The starting design is a nanobody that finds no confidently predicted position on its target, a replication factor A C-terminal domain-containing protein from Caenorhabditis briggsae. All structures and binding outcomes here are computed, not measured.

Target sequence: MMKLTLWKDQALKINPQMFSGKVVHGKRLIVKKTENGFISLTMNNHSYFIPISGMENEQVDKLWSWYTNERSSVTIVEQSFQPIAVPKPLHDVQTVEGLFASKATILSIDLDNTFYKGCPECQKSGCEKTLEQFSWIVKLQVNLGDGDTSLHAVVFSSVGERLIEMDGNALANMKQSDIFEHDKLIERLVGMEREWFIRTKKSSFNNKLEHVITGW

Starting nanobody: QVQLVESGGSLVQPGGSLRLSCAASGRIFGNIKMGWFRQAPGKEREFVAAIDWSTGDTNYADSAKGRFTLSRDNTKNTVYLQMNSLKPDDTAVYYCAALEYYADGDIYSKTIYWGQGTQVTVSS

Each round mutates the template, meaning the best design so far. Numbering is sequential along each chain, not by an antibody scheme, and residues belong to the nanobody unless marked as the target's.

## Round 1

What aspartates in place of Glu100 and Ile107 do is strengthen predicted binding. Both lie in CDR3, the third binding loop. Asp100 hydrogen-bonds to target Ser125 and Gly126, whose backbone amides suit a carboxylate, while Asp107 forms a salt bridge with target Arg199. Neither can be credited alone, and both enter the template.

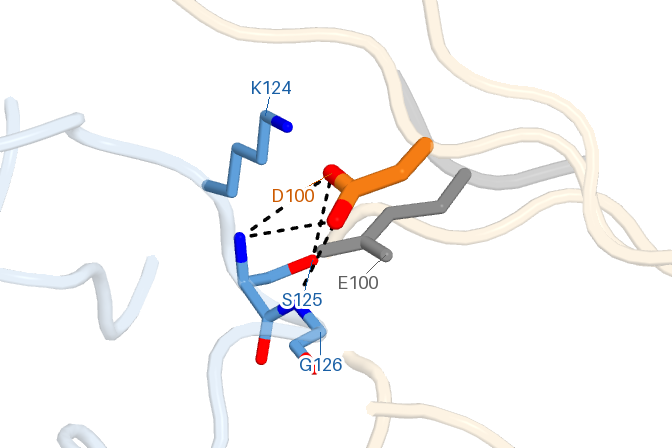
Aspartate (orange) in place of Glu100 (gray), with target Lys124, Ser125 and Gly126 (blue). Dashes in these pictures mark polar contacts in a single prediction; the text goes by what most predictions agree on, which may be fewer bonds.

## Round 2

Phenylalanine in place of Tyr102 and asparagine in place of Asp107 are flagged for a predicted affinity loss. Phe102 keeps the ring's contacts with target Gln123 and Lys124. Neutral Asn107 gives up the salt bridge to target Arg199, which seems the likelier cost. The template stands.

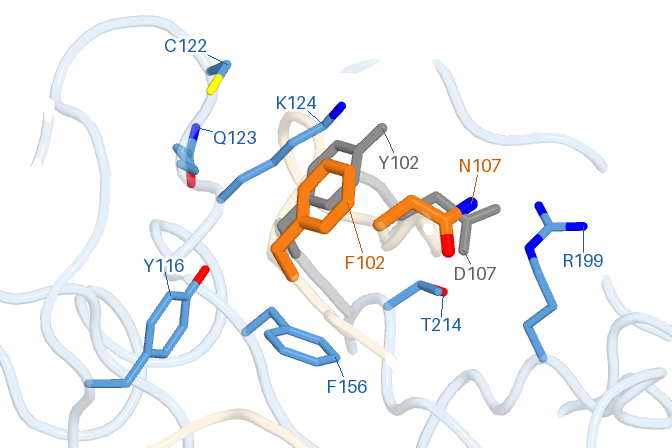
Phenylalanine in place of Tyr102 and asparagine in place of Asp107, with target Gln123, Lys124 and Arg199.

## Round 3

For leucine in place of Asn59 and lysine in place of Tyr108, the computed verdict is detrimental. In CDR2, Leu59 loses a hydrogen bond to target Lys208. In CDR3, Tyr108 rests against target Phe156, Lys201 and Val212, but Lys108 leaves that patch, and the nanobody shifts. Neither mutation is kept.

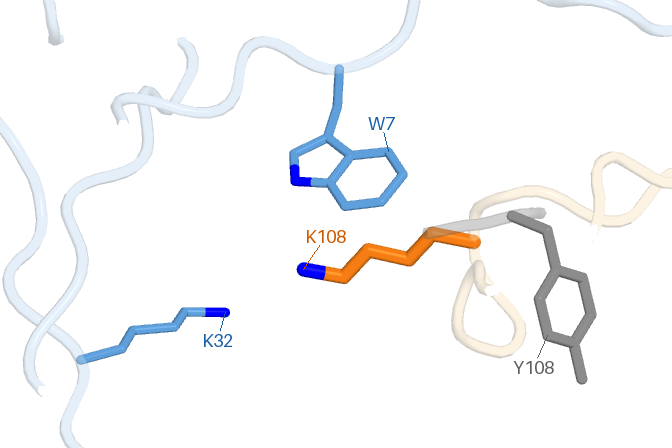
Lysine in place of Tyr108, with the earlier binder overlaid on the new pose beside target Trp7 and Lys32.

## Round 4

With histidine in place of Arg27 and glutamate in place of Lys110, modelled target engagement improves greatly over the template. In CDR1, His27 gains a hydrogen bond to the backbone of target Ser125. Glu110 hydrogen-bonds to target Ser203 and Ser204, which the lysine only grazes. Shedding positive charge may also suit this lysine-rich surface. Both mutations join the template.

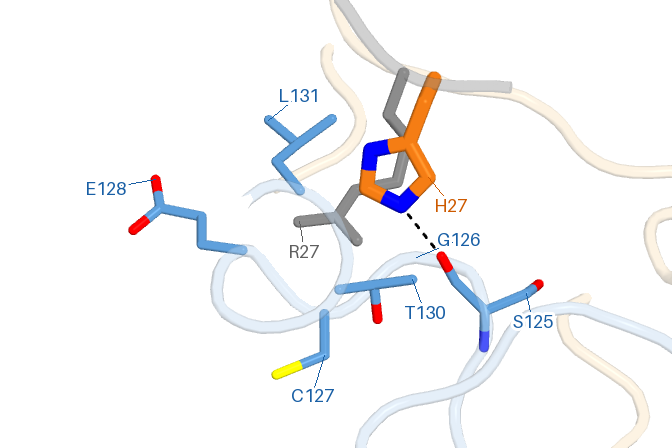
Histidine in place of Arg27, with target Ser125, Thr130 and Leu131.

## Round 5

The expected effect on affinity of proline in place of Tyr102 and threonine in place of Ile112 is detrimental. Pro102 loses contact with target Gln123 and may constrain CDR3, where Ala103 loses a backbone hydrogen bond. The smaller, more polar Thr112 surrenders most of the packing against target Phe205. Both are dropped.

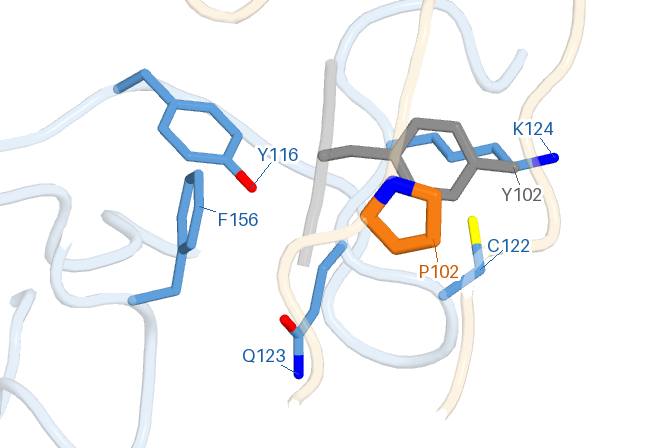
Proline in place of Tyr102, with target Tyr116, Gln123 and Lys124.

## Round 6

What glutamates in place of Lys33 and Asp100 do is reduce predicted binding. Glu100 reproduces the aspartate's contacts, so suspicion falls on CDR1, where reversing the charge of Lys33 removes a salt bridge to target Glu210. The template is unchanged.

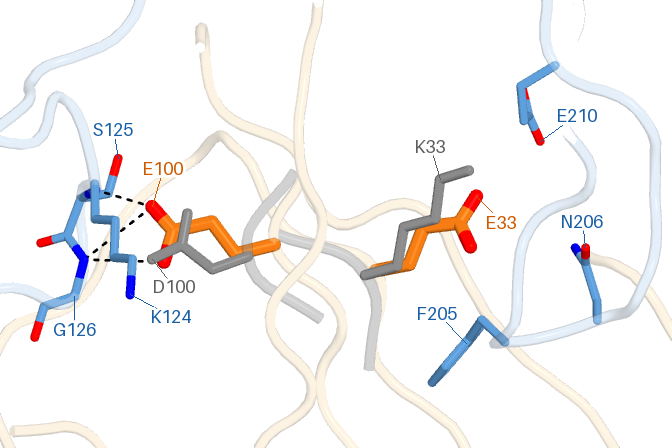
Glutamates in place of Lys33 and Asp100, with target Ser125, Gly126, Phe205 and Glu210.

## Round 7

Leucine in place of Phe29, alanine in place of Ser54 and arginine in place of Tyr108 are flagged as about neutral for predicted affinity. Leu29 loses contact with target Lys117, while position 54 stays peripheral. Arg108 preserves the tyrosine's packing, perhaps offsetting the like charge of nearby target Lys201. None is carried forward.

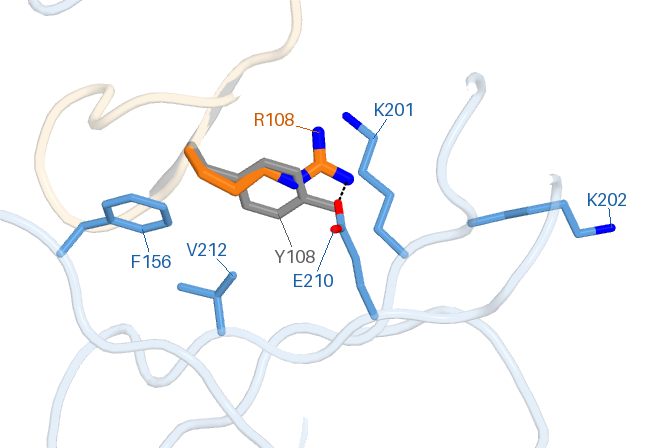
Arginine in place of Tyr108, with target Phe156, Lys201 and Val212.

## Round 8

For glycine in place of Tyr101, arginine in place of Asp106 and asparagine in place of Tyr113, the computed verdict is detrimental. Gly101 has no ring to lay against target Phe156, and Arg106 trades a hydrogen bond to target Ser158 for contact with target Pro83. Position 113 has little contact to lose. The template stays.

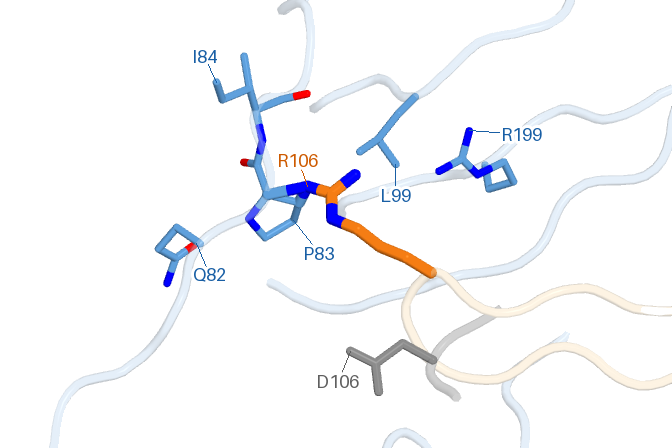
Arginine in place of Asp106, with the earlier binder overlaid on the new pose beside target Gln82 and Pro83.

## Round 9

With leucine in place of Gly35 and methionine in place of Asp100, modelled engagement falls far below the template's. Leu35 adds packing against target Phe205, but methionine cannot reproduce the carboxylate's hydrogen bonds to target Ser125 and Gly126. That loss plausibly outweighs the added contact, and both are discarded.

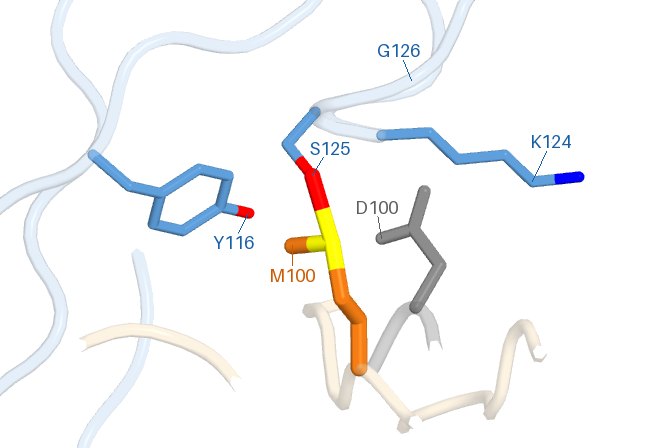
Methionine in place of Asp100, with target Lys124, Ser125 and Gly126.

## Round 10

The expected effect on affinity of tryptophan in place of Asn59, histidine in place of Asp100 and serine in place of Thr111 is strongly detrimental. Trp59 loses contact with target Lys208, and His100 still hydrogen-bonds to target Ser125 but not target Gly126. Either loss could matter, whereas position 111 remains marginal. The template holds.

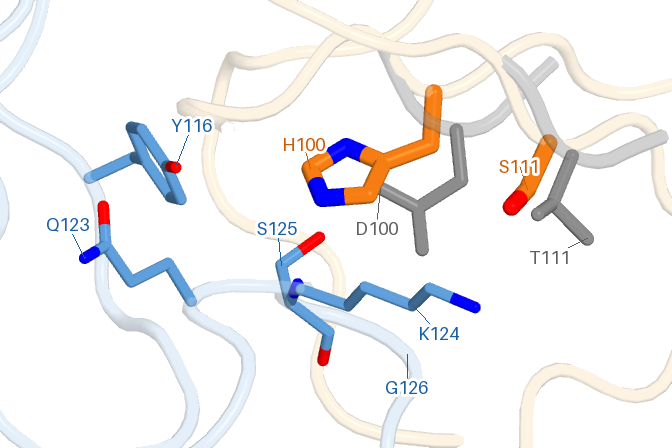
Histidine in place of Asp100 and serine in place of Thr111, with target Lys124, Ser125 and Gly126.

## Round 11

What arginine in place of Lys33 and proline in place of Tyr101 do is weaken predicted binding. Arg33 maintains the salt bridge to target Glu210, so the lost packing between position 101 and target Phe156 is the more likely cause. Neither is retained.

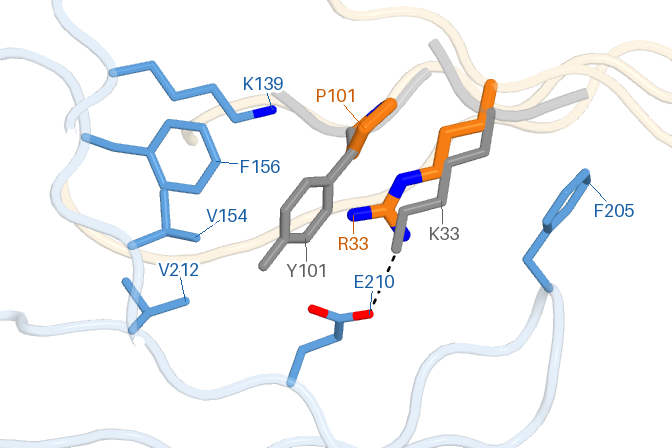
Arginine in place of Lys33 and proline in place of Tyr101, with target Phe156 and Glu210.

## Round 12

Glutamates in place of Asp100 and Asp106, with proline in place of Tyr101, are flagged as changing predicted affinity little. Glu100 keeps the bonds to the backbone of target Ser125 and Gly126, while Glu106 moves from target Ser158 to target Pro83. This time Pro101 does reach target Phe156, which may explain why it is tolerated. The template remains.

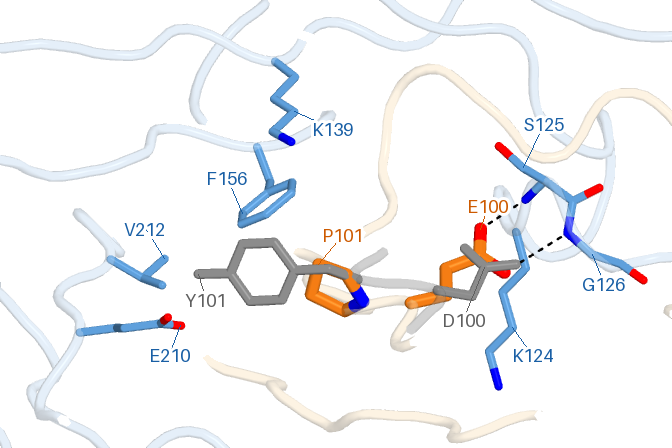
Glutamate in place of Asp100 and proline in place of Tyr101, with target Ser125, Gly126 and Phe156.

## Round 13

For valine in place of Asn31 and serine in place of Gly105, the computed verdict is strongly detrimental. In CDR1, Asn31 lies against target Tyr116 and hydrogen-bonds to target Lys139; nonpolar valine does neither. Position 105 makes little contact either way, though losing glycine may restrict CDR3. The nanobody shifts, and both are dropped.

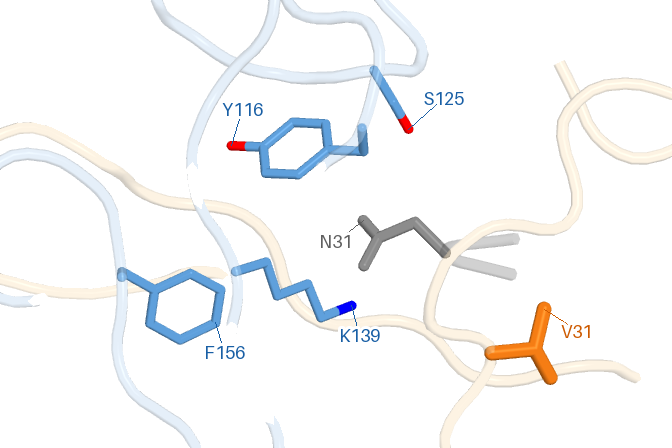
Valine in place of Asn31, with target Tyr116 and Lys139.

## Round 14

With threonine in place of His27 and methionine in place of Asn31, modelled engagement is reduced relative to the template. Thr27 exchanges the bond to target Ser125 for contact with target Lys117, and Met31 loses the bond to target Lys139. The pose moves again, suggesting that polar CDR1 contacts help orient the nanobody. Neither is kept.

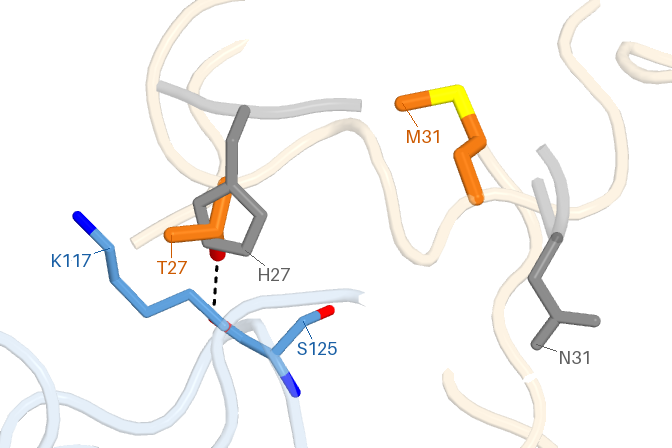
Threonine in place of His27 and methionine in place of Asn31, with the earlier binder overlaid on the new pose beside target Lys117 and Ser125.

## Round 15

The expected effect on affinity of leucine in place of Ile32 and aspartates in place of Leu99 and Tyr108 is beneficial. Position 32 stays peripheral, and position 99 still meets target Phe205. Asp108 exchanges aromatic packing for salt bridges to target Arg199 and Lys201, taking both over from Asp107. That pairing may drive the gain despite the like charge of nearby target Glu35, but it is not tested alone. All three enter the template.

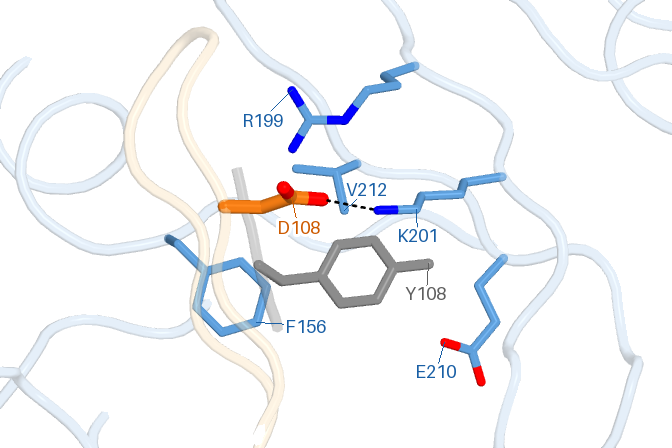
Aspartate in place of Tyr108, with target Phe156, Arg199 and Lys201.

## What the target wants

The best design overall carries His27, Leu32, Asp99, Asp100, Asp107, Asp108 and Glu110. It has a confidently modelled interface and is predicted to bind far better than the start.

Final nanobody: QVQLVESGGSLVQPGGSLRLSCAASGHIFGNLKMGWFRQAPGKEREFVAAIDWSTGDTNYADSAKGRFTLSRDNTKNTVYLQMNSLKPDDTAVYYCAADDYYADGDDDSETIYWGQGTQVTVSS

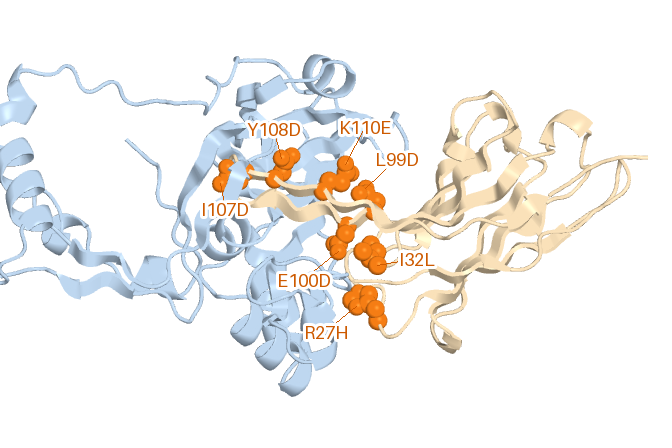
The final complex, with the target pale blue, the nanobody pale orange and side chains that differ from the start as orange spheres.

The predictions favor an acidic CDR3: a carboxylate at 100 for the backbone of target Ser125 and Gly126, aspartate at 107 or 108 for target Arg199 and Lys201, and glutamate at 110 for target Ser204. In CDR1, they favor asparagine at 31 for target Lys139 and a positive charge at 33 for target Glu210.

Packing supports these polar contacts. Tyr101 covers target Phe156, Tyr102 lies along target Gln123 and Lys124, and Phe37, Ala50 and Ile112 gather around target Phe205.

The predictions argue against methionine or histidine at 100, hydrophobic side chains at 31 or 59, an acid at 33, and changes that separate position 101 from target Phe156. Because every round combines mutations, each of these preferences remains an inference.